The chemical problem at this site is that nonpolar and charged groups sit side by side: a binder has to cover leucine and methionine side chains while giving the neighboring glutamate, lysines and exposed backbone suitable polar partners. The target is a ribosomal protein/NADH dehydrogenase domain-containing protein from Rhodophyta, and the binder is a nanobody. Every structure and binding outcome here is computed from a modeled interface rather than measured.

Target sequence: MSWRATLSKHIHELRVVYCTKSIASAGTREFIRNEYPILKKFNPGLPIYVRPCEGAEPFVAVRLDRGKVERKTTGGMMASEVALSVKLLASSPSNLGIGTPPVLLGGENHNFAHIV

Starting nanobody: QVQLVESGGGLVQPGGSLRLSCAASGSSFSTLARGWYRQAPGKQRELVAHILSSGYTDYADSVKGRFTISRDNAKNTVYLQMNSLKPEDTAVYYCNEITLEAVLSDSDNDDEYYSWGQGTQVTVSS

Folding the sequences together gives this model.
């Protein structure tokens, strides 16, 4: 199964913050446009928060067991590099032990359907 | 196909330094990242550092401030400068290359999209 399909087995939440206008956030905007529908489809119970914020330095963050948050800035990255960053954050050995959220298929939790 | 050859491993005392090199040869059309992983006996392989095609670098928390990844595009070589070495850094160090397909593919066969060197032993002991 692809790394996209198992994301919710490894993390409790994904956050993506980006500037709506800047060139530095262009790859992060493209990542959301390309990947959000697929990630949400395969992980319907995973909260994926998309925060457009003019002037923001873009980053991705994951929430792990015991409330631990890991994040990486994504300014200047291509969309594929943002995707790799999310894949690697979810695969970190310090992230082991995160279970799949108990959610109904097709349900919306605390996410925003933002398409750039 | 890309072929990766590591060098620079060895035995060093705690507090010492080593510089690992990873020379790439052959064709690579869609490189996304090059980096270093390590595997200690009985442990899973873990990311140490990577450098993305855009130049972005990232490090495991356990090595931040001590290790530095860099590259020389003319020599097609990636380096890992390892300072202030600790016994916990003892492992086989592997360089790798990750292609764009590793993130675009729906396949779970990462071995086809990751290329690995044969590894170089780093041992830190008194």

Numbering runs sequentially along each chain, with no antibody scheme.

## T31I

Binder T31, in CDR1, has no stable contact with the target. It would seem that T31I leaves predicted affinity where it was, so the starting design remains the current lead. Isoleucine finds no partner either, probably because it is out of reach.

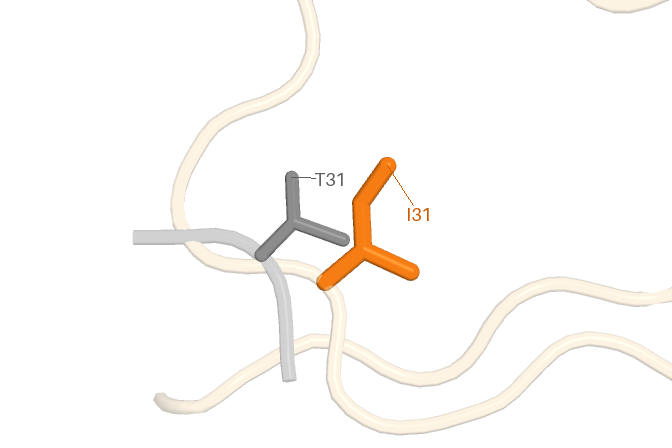
T31I, with no target residue near enough to draw; close-ups show the old side chain in gray, the new one in orange and target residues in blue. Throughout, dashed lines are the polar contacts of just the one model drawn; the text follows the consensus of the predictions, so the two can differ.

## L52I and S107D

L52 in CDR2 rests against target M77 and E81, while S107 in CDR3 grazes target S2. When L52I and S107D are introduced, the complex is predicted to be weaker, and both are dropped. No reliable pose emerges, so contacts cannot tell us which change is responsible.

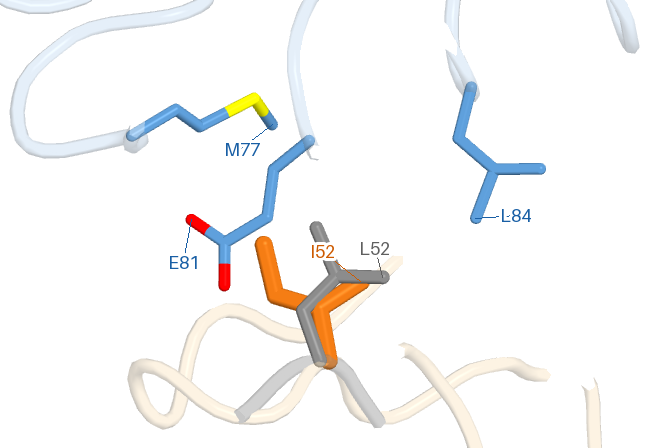
L52I beside target M77, E81 and L84.

## L52F

This mutant changes only L52, the leucine lying on target M77 and E81. The L52F variant is predicted to perform on par with the current lead and is not kept. The ring covers the same residues, while binder S53 loses its side-chain hydrogen bond to target E81. There appears to be room for an aromatic, without a net benefit in this background.

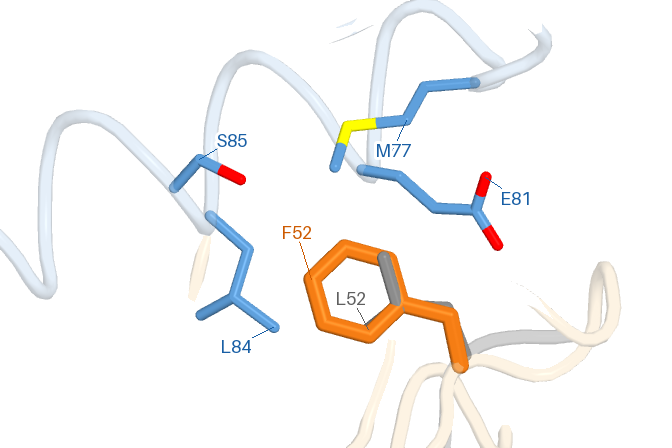
L52F with target M77, E81, L84 and S85.

## N109D

N109 in CDR3 has no lasting target partner. N109D would seem to leave computed affinity unchanged, and the current lead stands. The aspartate is also unengaged. Its neighbor D108 gains a backbone hydrogen bond to target M1 and contact with target W3, to no evident advantage.

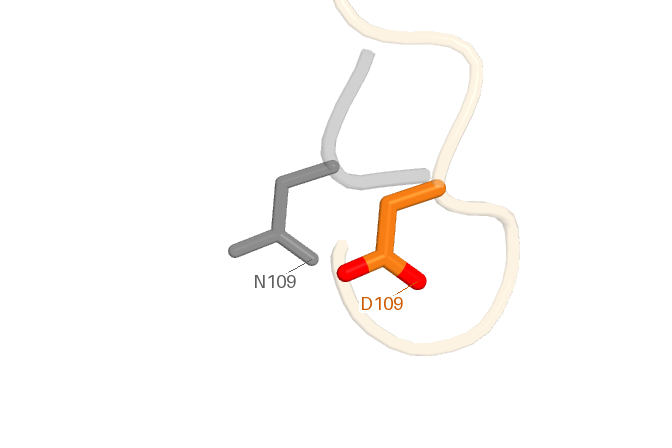
N109D, with no target residue close enough to show.

## S53A and L104T

S53 in CDR2 hydrogen-bonds to target E81 through both backbone and hydroxyl, and L104 in CDR3 brushes target R4. With S53A and L104T introduced, the modeled complex is tighter, and this mutant becomes the current lead.

A53 retains the backbone bond, and T104 still only brushes R4. The hydroxyl at 53 therefore looks dispensable, but the contacts do not explain the gain, and neither change can be credited alone.

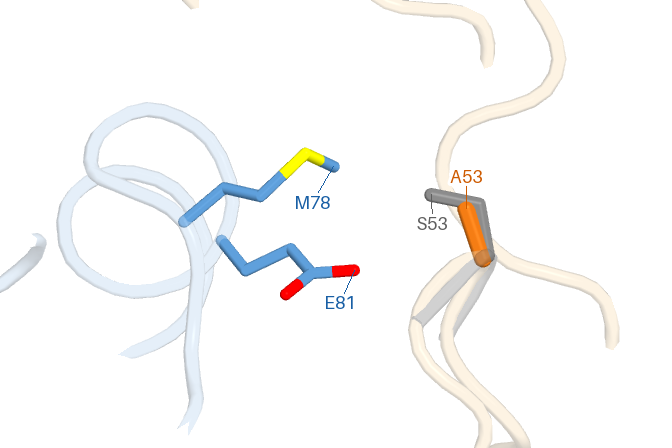
S53A near target M78 and E81, with the old binder laid onto the new pose.

## A53S and V103E

Binder A53 bonds to target E81 through its backbone. V103 in CDR3 makes backbone hydrogen bonds to target W3 and R4 and nestles against S80, A83 and L84. The A53S/V103E variant is predicted to perform far worse than the current lead and is discarded.

It has no dependable pose. Since the starting design accommodates serine at 53, the likelier cause is the cost of burying a carboxylate against a largely nonpolar patch, although V103E is not tested alone.

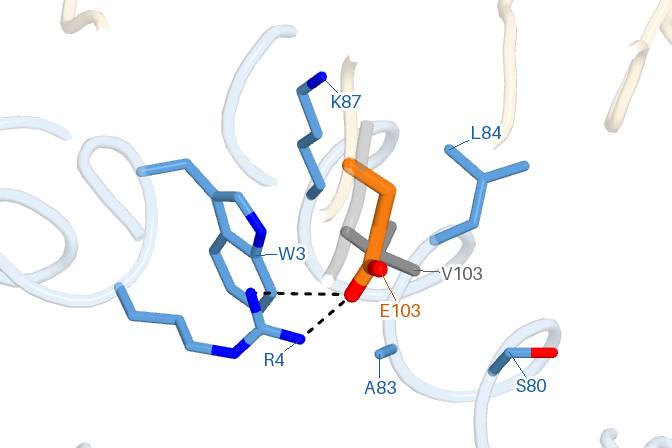
V103E among target W3, R4, S80, A83, L84 and K87.

## H50K and Y56E

In CDR2, H50 just reaches target L88, while Y56 hydrogen-bonds to target T73 and lies against T73 and M77. It would seem that H50K and Y56E leave predicted affinity far lower, so neither is retained. The pose is uncertain. New charges near leucine and methionine could be costly, as could losing the tyrosine's contacts.

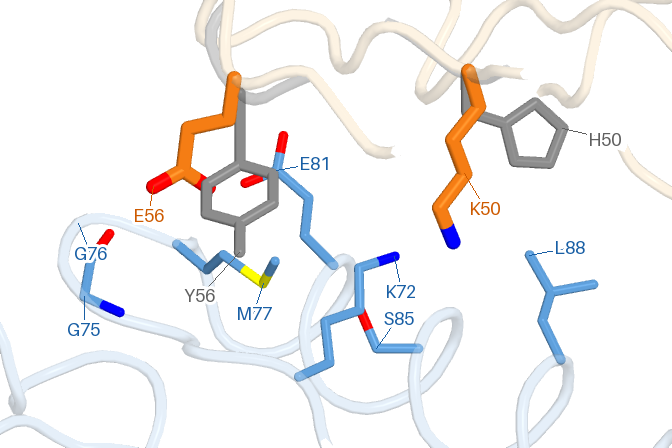
Y56E and H50K laid onto the earlier design's pose, with target K72, G75, G76, M77, E81, S85 and L88.

## Y56V

Here binder Y56, with its hydrogen bonds to target T73 and its contact with M77, is replaced alone. When Y56V is introduced, the complex is predicted to be tighter, making this the current lead.

The binder shifts, and valine settles on target G76 and M77. The bonds to T73 are evidently not required. A compact nonpolar group may fit well against the backbone that glycine leaves exposed.

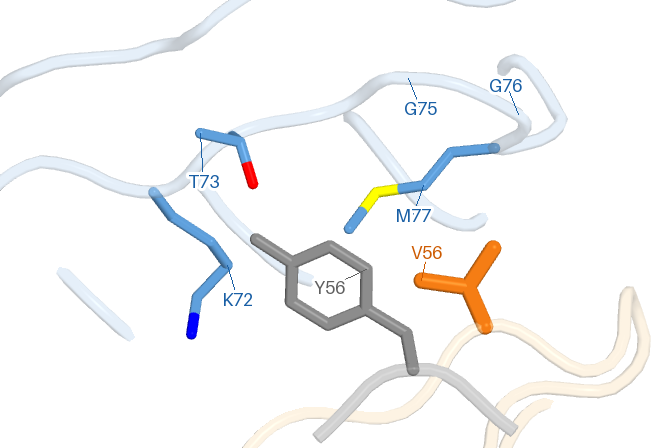
Y56V with target K72, T73, G75, G76 and M77.

## L52F and D110E

Binder L52 still contacts target M77 and E81, and D110 in CDR3 forms a salt bridge with target K87. The L52F/D110E variant is predicted to outperform the current lead and replaces it.

The pose moves, but both positions keep their partners. Glutamate's extra reach may suit the salt bridge, or the ring may fit better now that 56 is smaller. L52F alone is neutral in the starting background, but that does not isolate D110E in this one.

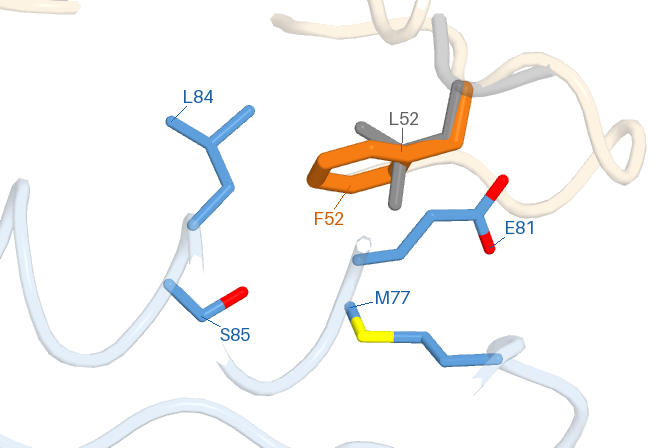
L52F alongside target M77, E81, L84 and S85.

## L32T and I98F

L32 in CDR1 sits on target S80, E81 and L84, and binder I98 in CDR3 also meets L84. L32T with I98F would seem to lower the expected affinity, and the current lead stays.

In the shifted pose, T32 loses S80, F98 reaches target L88 as well as L84, and binder V103 leaves target A83. A smaller polar residue and a bulkier ring together may spoil the fit along this helix.

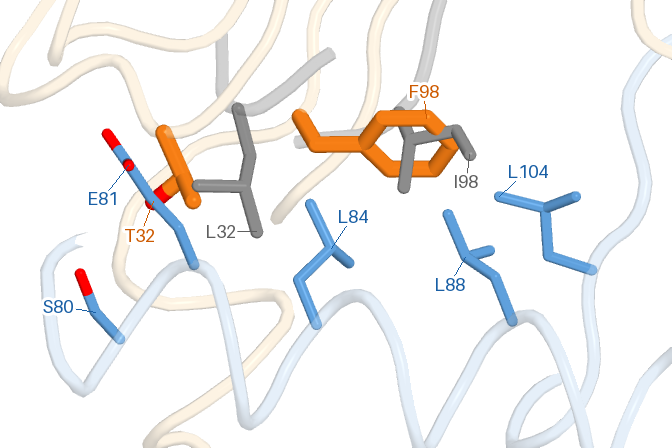
L32T and I98F with target S80, E81, L84, L88 and L104.

## A53S and Y114V

Binder A53 has its backbone bond to target E81, and Y114 in CDR3 now hydrogen-bonds to target K87. With A53S and Y114V introduced, predicted binding is essentially no different, so the pair is not carried forward.

The pose shifts and serine restores the hydroxyl bond to E81. Meanwhile, V114 has no stable contact, and binder E110 loses its salt bridge to K87. The gain and losses may cancel, or each may simply be small.

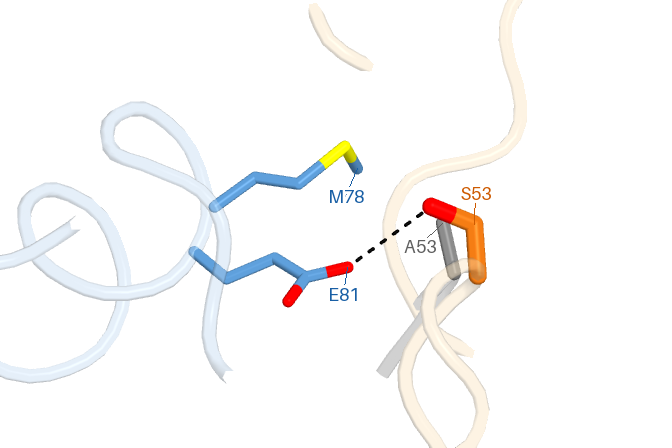
A53S next to target M78 and E81.

## D111L

D111 in CDR3 makes no persistent target contact. Against the target, the D111L variant is predicted to perform far worse than the current lead and is rejected.

Leucine makes no stable contact either, but the binder moves. The backbone bonds from A102 to target K87 and from V103 to target W3 and R4 disappear, and a new salt bridge from binder E112 to K87 does not compensate. The aspartate plausibly supports the loop shape that presents those backbone groups, so a residue can matter without touching the target.

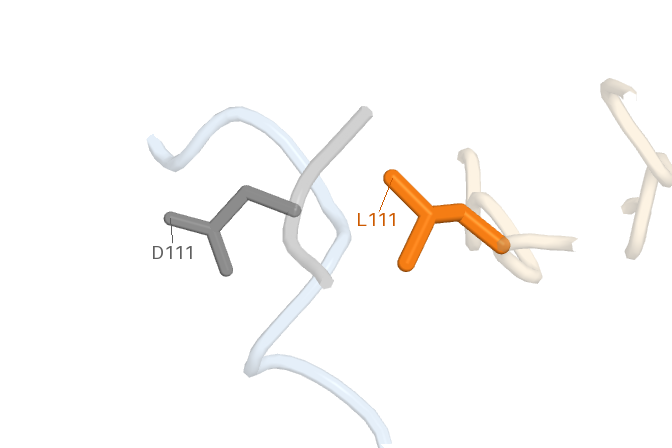
D111L, with the old binder laid onto the new pose and no target residue near enough to draw.

## S54V and I98L

S54 in CDR2 bonds to target E81 through backbone and hydroxyl, while binder I98 leans on target L84. It would seem that S54V and I98L leave modeled affinity much lower, and both are set aside.

V54 keeps the backbone bond and contacts target G76, M77 and E81, while L98 touches target L84 and L88. As the pose shifts, binder F52 gains L84, but binder L32 loses E81 and V56 loses G76. Crowding a carboxylate while removing its hydroxyl partner may be the problem, though the change at 98 could also contribute.

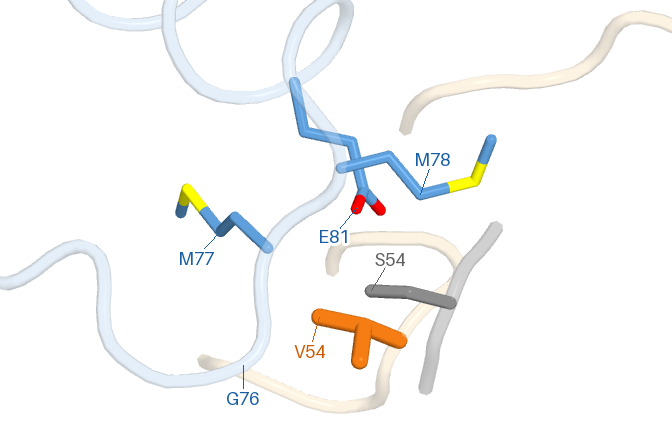
S54V with target G76, M77, M78 and E81.

## I98P and S107D

Binder I98 contacts target L84, and S107 now skims target M1. When I98P and S107D are introduced, the predicted complex is far weaker, so the current lead is retained. There is no trustworthy pose to inspect. Proline may distort the base of CDR3, or another aspartate may disturb an already acidic loop.

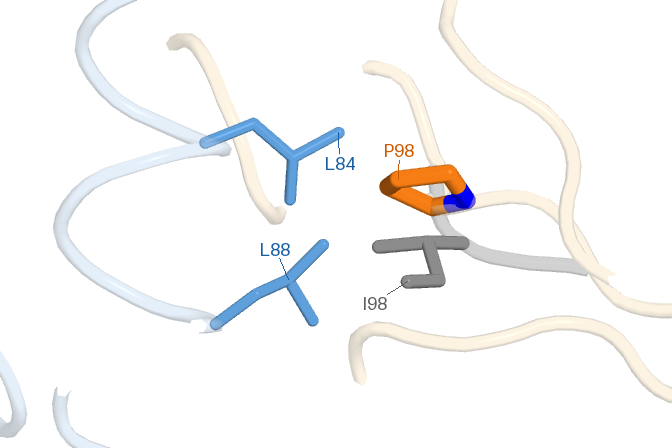
I98P beside target L84 and L88.

## N109D in the current lead

Binder N109 still lacks a stable target contact. The N109D variant is again predicted to perform on par with the current lead and is not adopted. Aspartate finds no partner, consistent with a position facing solvent.

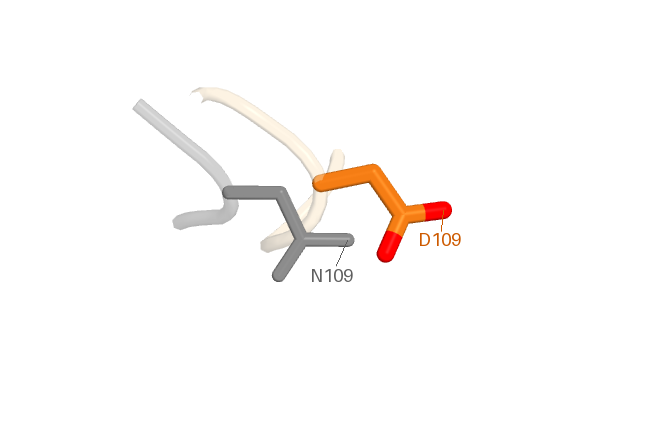
N109D, with no target residue within drawing distance.

## D106Q

D106 in CDR3 makes only glancing contact with target M1 and S2. D106Q would seem to leave predicted affinity about where it was, and the current lead holds. The pose shifts, but glutamine touches the same residues just as lightly, suggesting that this charge matters little.

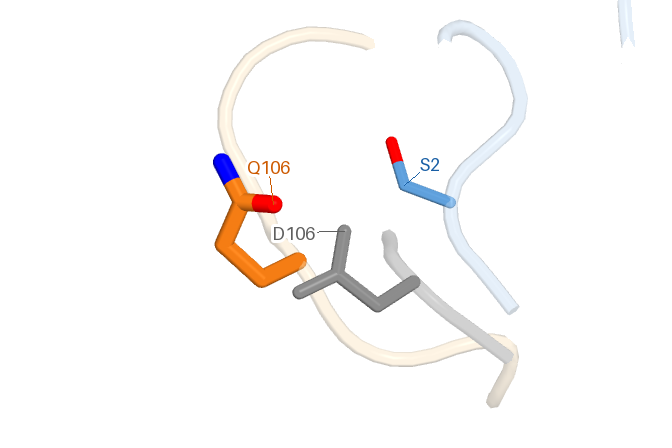
D106Q near target S2.

## What the predictions favor

The best design overall carries L52F, S53A, Y56V, L104T and D110E. It is predicted to bind far better than the starting nanobody, with a confidently modeled interface.

Final sequence: QVQLVESGGGLVQPGGSLRLSCAASGSSFSTLARGWYRQAPGKQRELVAHIFASGVTDYADSVKGRFTISRDNAKNTVYLQMNSLKPEDTAVYYCNEITLEAVTSDSDNEDEYYSWGQGTQVTVSS

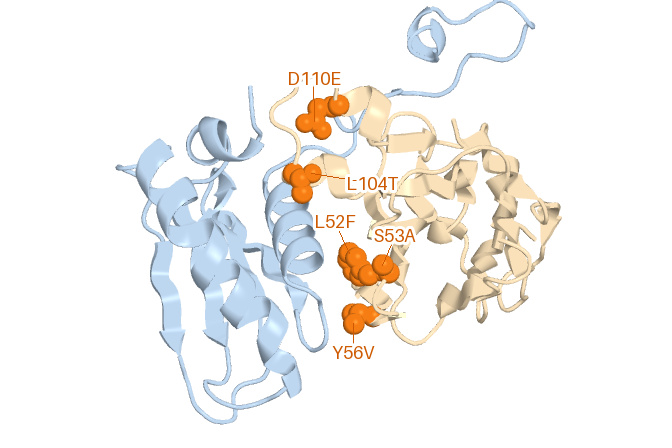
The whole final complex, with the target pale blue, the binder pale orange and side chains that differ from the start as orange spheres.

The predictions favor nonpolar side chains around target L84, supplied by binder L32, I98 and V103. Over target M77, they favor leucine or phenylalanine at binder 52 and a compact valine at 56. Target E81 takes backbone hydrogen bonds from binder 53 and 54. Alanine suffices at 53, whereas the hydroxyl of S54 looks worth keeping.

Around this core, acidic side chains at binder 58 and 110 pair with target K72 and K87, respectively, and binder Y114 also bonds to K87. CDR3 holds target K87, W3 and R4 through the backbone of A102 and V103, and target M1 through D108. Framework W116 rests on the target's own I98.

The models argue against replacing binder D111 with leucine. More tentatively, because the evidence comes from paired changes, they disfavor new charges at binder 50, 56, 103 or 107, isoleucine at 52, and replacing L32, S54 or I98. Favor compact packing that preserves the backbone hydrogen bonds, since touching more of the target does not by itself improve predicted binding.